A surface crowded with charged side chains is hard to bind, because each charge that gets buried loses water and needs a new partner. The site here, on a MoaD/ThiS family protein from Thermoprotei, is a glutamate-rich loop and helix with lysine, arginine and a few hydrophobic residues mixed in. The binder is a nanobody. Every structure and binding effect described is computed, not measured.

Target sequence: MVVVKVFGYIADIVGWDEKSVDVKGEAELRELLESIVEQEKLVRIIELIGKGQAKILVNGVEASLSTIMQQGDEVAIIPLPSGG

Starting nanobody: QVQLQESGGGLVQAGGSLRLSCAASGRTFSIIRMGWFRQAPGKEREFVAAVMWSSGYTYYADSVKGRFTISRDNAKNTVFLQMNSLKPEDTAVYYCAGATGVGLASSPESYDYWGKGTQVTVSS

The two are predicted to dock like this:
Amino acid sequence: MVVVKVFGYIADIVGWDEKSVDVKGEAELRELLESIVEQEKLVRIIELIGKGQAKILVNGVEASLSTIMQQGDEVAIIPLPSGG
Amino acid sequence: QVQLQESGGGLVQAGGSLRLSCAASGRTFSIIRMGWFRQAPGKEREFVAAVMWSSGYTYYADSVKGRFTISRDNAKNTVFLQMNSLKPEDTAVYYCAGATGVGLASSPESYDYWGKGTQVTVSS
């Protein structure tokens, strides 16, 4: 299983704070998120990341949607303070 | 279950174009990704392109980037592969594949359903 945790207002956007996803060997983070986040909400999260208002961590290290995931990995999607 | 049927293969001169189609039927609502693979005689099956069904995000093998375009028509459960600037090295049987679970788009093992294949032959 890969565990996905979402924090702060992101949990309100997606409607949950933790989910686990089984993967067939390896998987790209993009596909993993598409399996558990509705497309409209995922687009919104990606926009927040592009604006510097959210980030994704994999095992505590900043990551992108192209990051390759394995069983046992942990994903965190965290809000960032706005600059203004 | 799901049945996949390719069409559009054939013989073409180097530099030419072909468009492959793959129609999916059956329990197609479970498919999350569709892909194209190819296999030349004496070689392993290799990844060509894939499209995520919901988002439309695409993946390409380096050898076909800029020449091939994958697209989908969700209403018709059909995926297409437009192949331009064809080379003799593109000669192969092309297979359509469908995945129902999360995995790598480039890995044949991540796909659950396969078509019978369509021959593409590019003459020099």

Numbering runs sequentially along each chain and follows no antibody scheme. Mutations are always in the binder, and each trial is built on and compared with the template, the best design up to that point.

Trial 1 combines S55->Q in CDR2 with G101->Y in CDR3. The serine hydrogen-bonds to target E34, and the glycine grazes target K24 and E31. The predicted call: far worse. No reliable pose emerges. Either larger side chain could crowd the interface, but their effects cannot be separated.

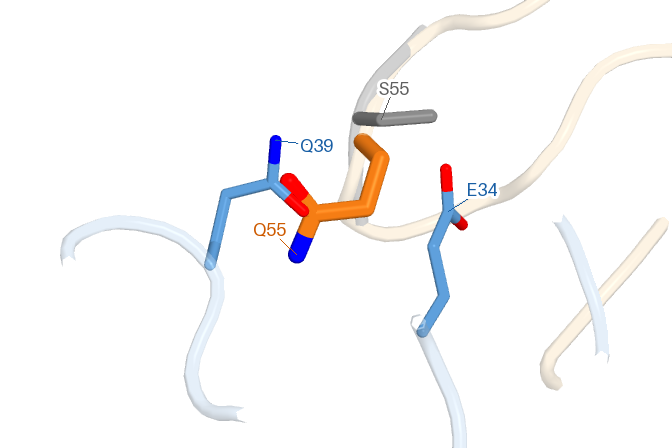
S55->Q laid onto the template's pose near target E34 and Q39, with the old side chain gray, the new one orange and target residues blue. Throughout, dashed lines are the polar contacts of just the one model drawn; the text goes by what most predictions agree on, which may be fewer bonds.

Trial 2 makes M52->N in CDR2, where methionine rests against target E31, and D112->W in CDR3, where aspartate forms a salt bridge with target K24. The pair is predicted to underperform the template badly. The binder's placement becomes uncertain, perhaps through loss of nonpolar contact, the charge pair or both.

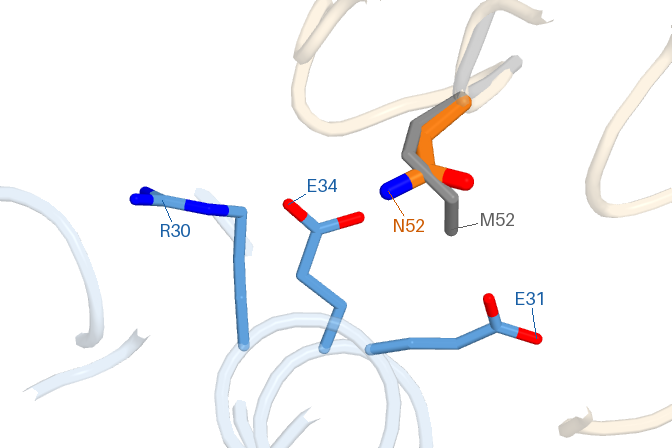
M52->N laid onto the template's pose, with target R30, E31 and E34.

Trial 3, R33->F, replaces the CDR1 arginine that pairs with target E31. This renders the modelled binder far less sticky, with no dependable pose. Phenylalanine cannot balance a carboxylate, so the glutamate probably loses a partner it needs when the binder covers it.

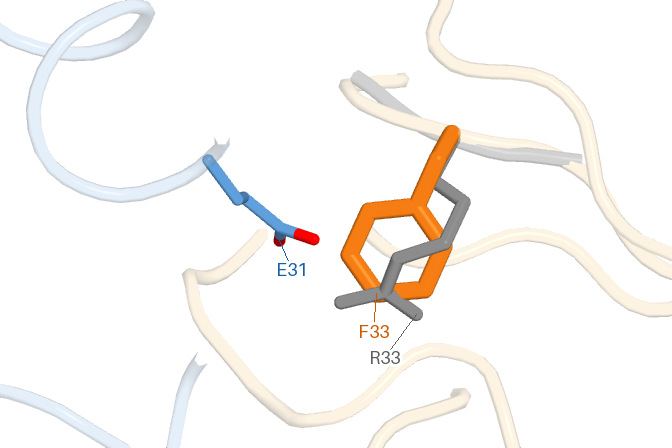
R33->F laid onto the template's pose, with target E31.

Trial 4, T100->S, trims a CDR3 residue that only brushes target K24. The variant is expected to bind about equally well, and the template stays. The serine has no steady target contact, while binder M52 gains packing against target E34 and binder S54 a hydrogen bond to target Q39. The threonine's methyl group seems to matter little.

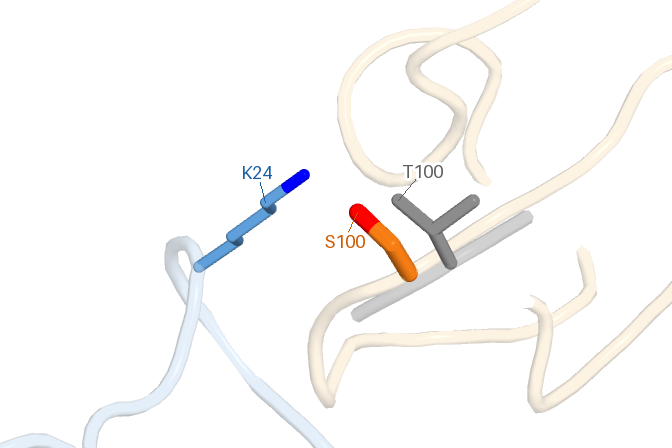
T100->S beside target K24.

Trial 5, G101->A, adds a methyl group where glycine skims target K24 and E31. The computed call: no real difference, so glycine stays. Alanine touches the same residues just as lightly, suggesting that a methyl fits but reaches too little surface to help.

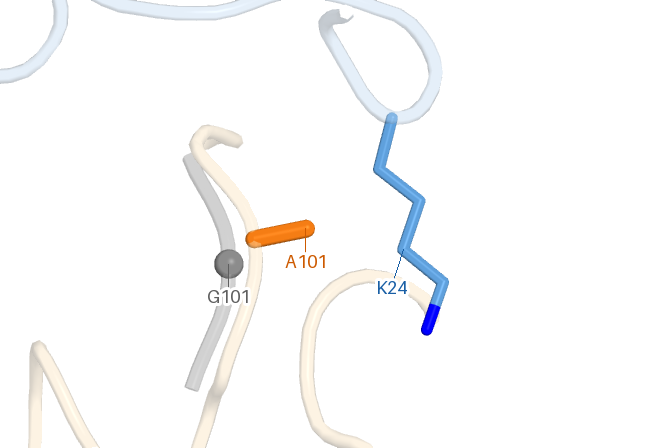
G101->A beside target K24.

Trial 6, Y57->N, changes a CDR2 tyrosine that lies against target R30 and hydrogen-bonds to it. In the prediction it falls far behind the template and has no trustworthy pose. Asparagine can form hydrogen bonds too, but likely lacks the reach and broad ring face that suit an arginine.

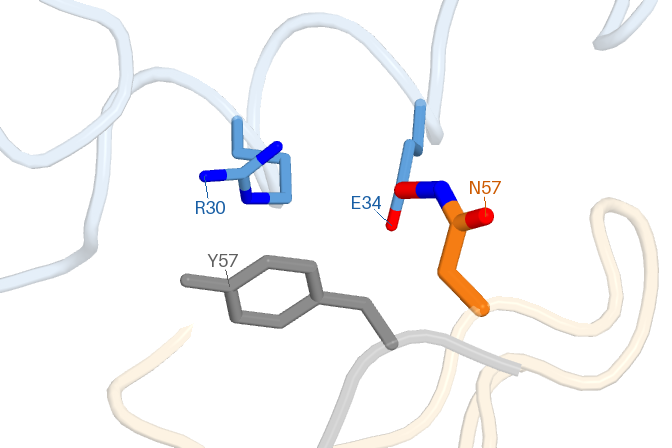
Y57->N with target R30 and E34.

Trial 7 pairs F29->D, at a CDR1 position with no steady target contact, with M52->L, at the methionine touching target E31. Together they make the modelled binder stickier, and both enter the template. The aspartate stays out of contact, while leucine packs against target R30, E31 and E34. Its branched side chain may fit the carbon stems of these charged helix residues, though neither mutation is tested alone.

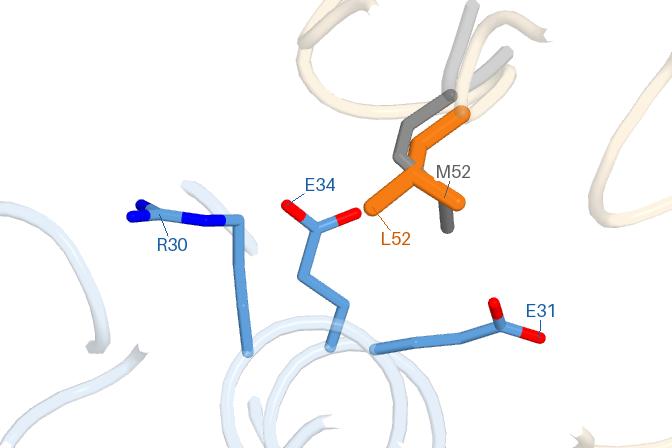
M52->L with target R30, E31 and E34.

Trial 8 makes S55->N and L104->G. The serine bonds to target E34; the CDR3 leucine lies against target E26 and A27 and shares a backbone hydrogen bond with the former. The variant is predicted to bind far worse, and its pose is unresolved. Glycine may cost packing and loosen the loop, but the serine replacement could be enough by itself.

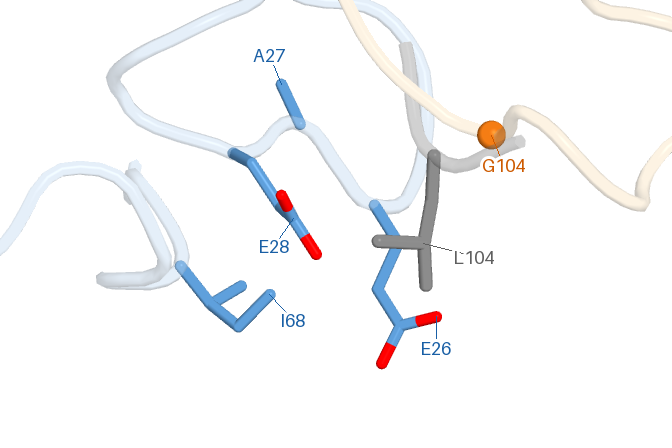
L104->G with target E26, A27, E28 and I68.

Trial 9 swaps isomers: I32->L in CDR1, which grazes target E31, and L104->I, at the leucine on target E26 and A27. The predicted call: about the same, and neither is kept. Binder L32 has no steady contact. Binder I104 packs against target E26, A27, E28 and I68 but loses the backbone bond. Elsewhere, CDR3 gives up its backbone bond and salt bridge to target K24 and its contact with target V23, while gaining packing at target A27 and a backbone bond to target E28. The gains and losses appear to cancel.

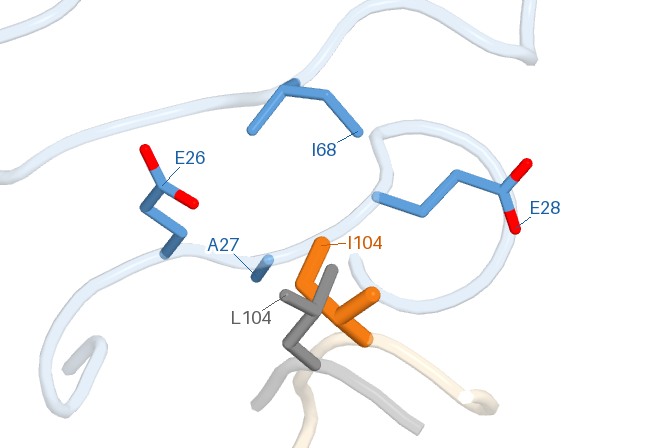
L104->I with target E26, A27, E28 and I68.

Trial 10 puts two charges into CDR2, L52->E and S54->R. The leucine sits against target R30, E31 and E34, and the serine just reaches target E34 and Q39. The pair's computed standing is far below the template, with no reliable pose. A glutamate beside two target glutamates plausibly meets repulsion, and the bulky arginine may also interfere.

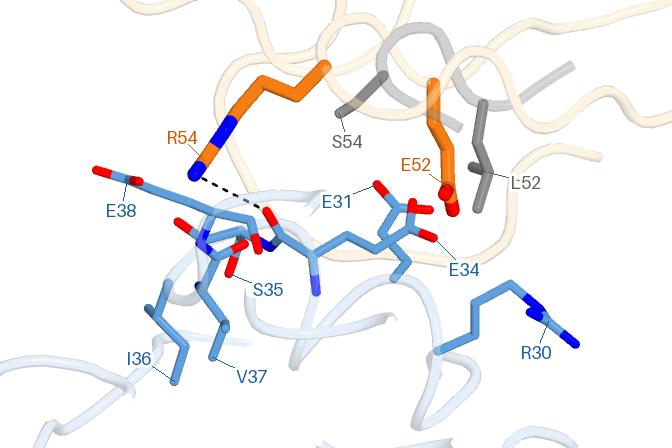
L52->E and S54->R with target R30, E31 and E34 through E38.

Trial 11 combines R33->K, at the salt bridge to target E31, with G103->R, at a CDR3 glycine lightly touching target K24, E26, A27 and E31. These leave the modelled binder much less sticky and its placement unclear. Lysine keeps the charge but may miss arginine's hydrogen-bond geometry, or the glycine's position may have no room for a long side chain.

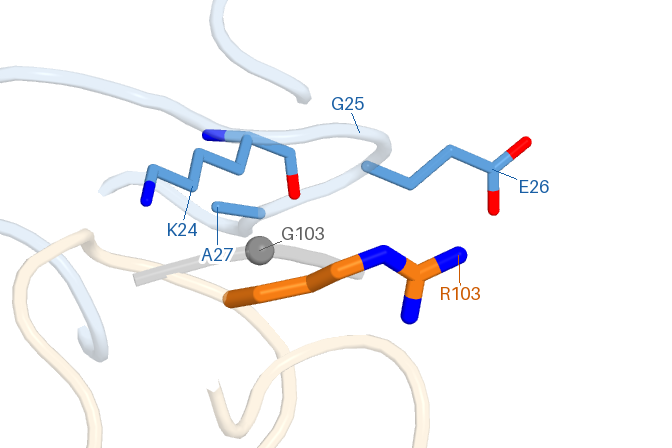
G103->R with target K24, G25, E26 and A27.

Trial 12, S107->V, alters a CDR3 residue with no steady target contact. The variant is expected to bind better and becomes the template. Valine makes no steady contact either, so the contacts do not explain the gain.

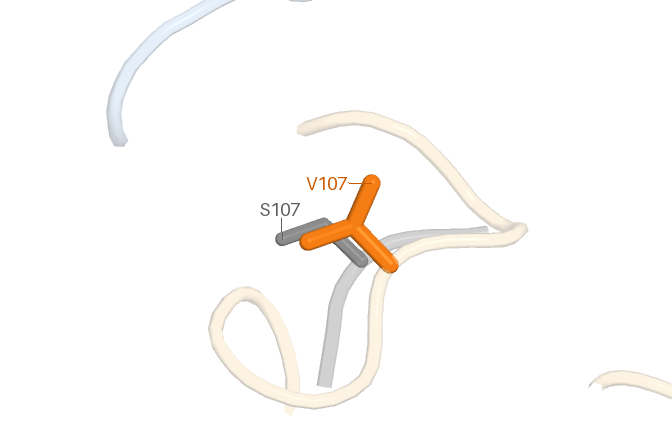
S107->V, with no target residue close enough to draw.

Trial 13 makes S55->N alone, at the hydrogen bond to target E34. The computed call: far worse. No dependable pose is found. Since asparagine can also donate a hydrogen bond, the position seems to need serine's small size or exact hydroxyl placement.

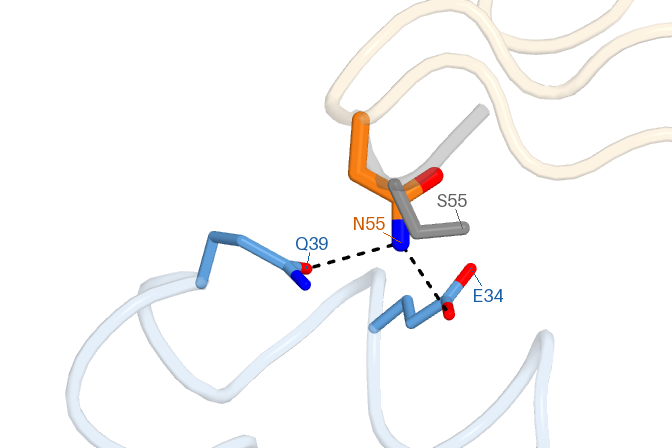
S55->N with target E34 and Q39.

Trial 14 joins S55->K, at the same bond to target E34, with G101->P, at the glycine skimming target K24 and E31. The set is predicted to trail the template by a wide margin, and its pose is uncertain. Lysine may be too long despite its complementary charge, and proline may distort CDR3.

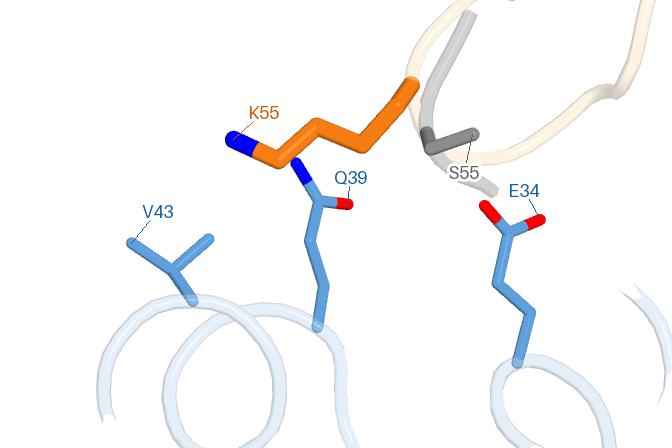
S55->K with target E34, Q39 and V43.

Trial 15 makes T58->P, at a CDR2 position without steady target contact, and G101->V, again beside target K24 and E31. The modelled binder becomes stickier, and both are carried forward. Proline stays out of contact, valine packs against target V23 and K24, and binder L104 now reaches target I68. Valine may cover surface that alanine cannot, although proline could also contribute by stiffening its loop.

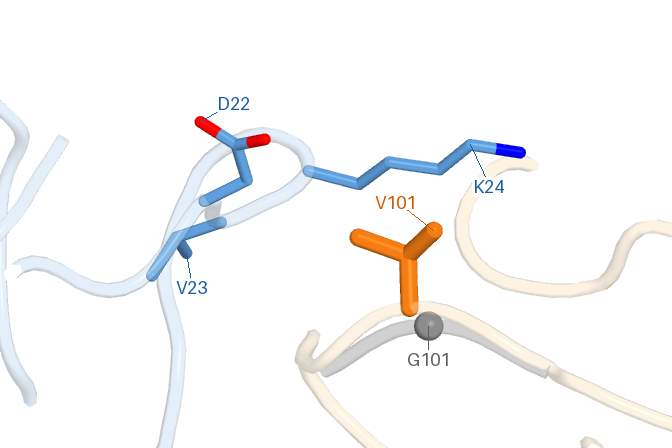
G101->V with target D22, V23 and K24.

Trial 16 combines S55->F, at the bond to target E34, with V102->S. This CDR3 valine nestles against target V23, E31 and L32 and shares a backbone hydrogen bond with target K24. The variant is predicted to bind far worse and cannot be placed reliably. A ring in the serine's place, lost hydrophobic packing or both may be responsible.

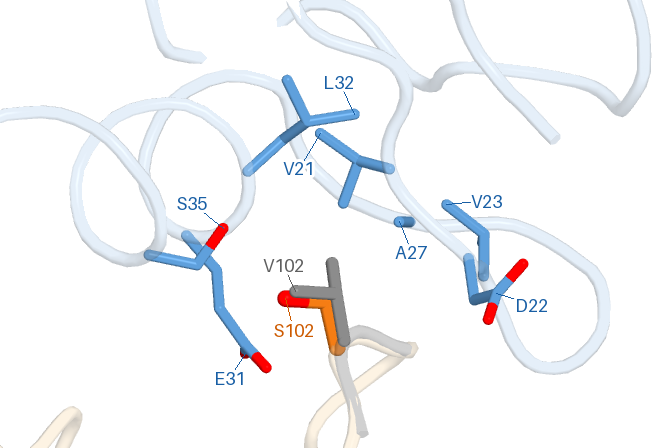
V102->S laid onto the template's pose, with target residues including V23, A27, E31 and L32.

The best design overall comes from trial 15. It carries F29->D, M52->L, T58->P, G101->V and S107->V, has a confidently modelled interface and is predicted to bind far better than the start.

Final nanobody: QVQLQESGGGLVQAGGSLRLSCAASGRTDSIIRMGWFRQAPGKEREFVAAVLWSSGYPYYADSVKGRFTISRDNAKNTVFLQMNSLKPEDTAVYYCAGATVVGLASVPESYDYWGKGTQVTVSS

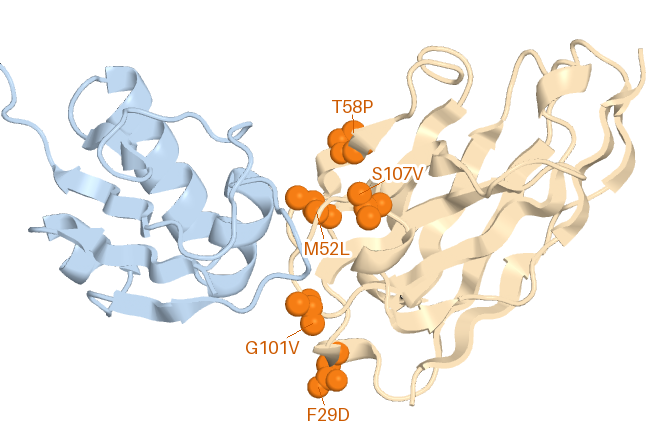
The whole final complex, with the target pale blue, the binder pale orange and side chains that differ from the start as orange spheres.

Along the target's helix, the predictions favor precisely shaped polar partners: binder R33 for target E31, the small hydroxyl of binder S55 for target E34, and the ring of binder Y57 for target R30. A single mutation at each of these carries a large predicted cost. Binder L52 adds nonpolar packing among the same target residues, and binder Y59, never varied, hydrogen-bonds to target E28.

Along the target's loop, they favor aliphatic side chains at binder V101, V102 and L104 around a compact G103, with backbone hydrogen bonds to target K24 and E26 and a salt bridge from binder D112 to target K24. This evidence comes mostly from paired mutations, and some of these contacts can apparently be traded for others. The changes to avoid are enlarging binder S55, removing the charge of R33 or the ring of Y57 and, less certainly, putting polar residues at binder positions 52 or 102 or bulk at 103.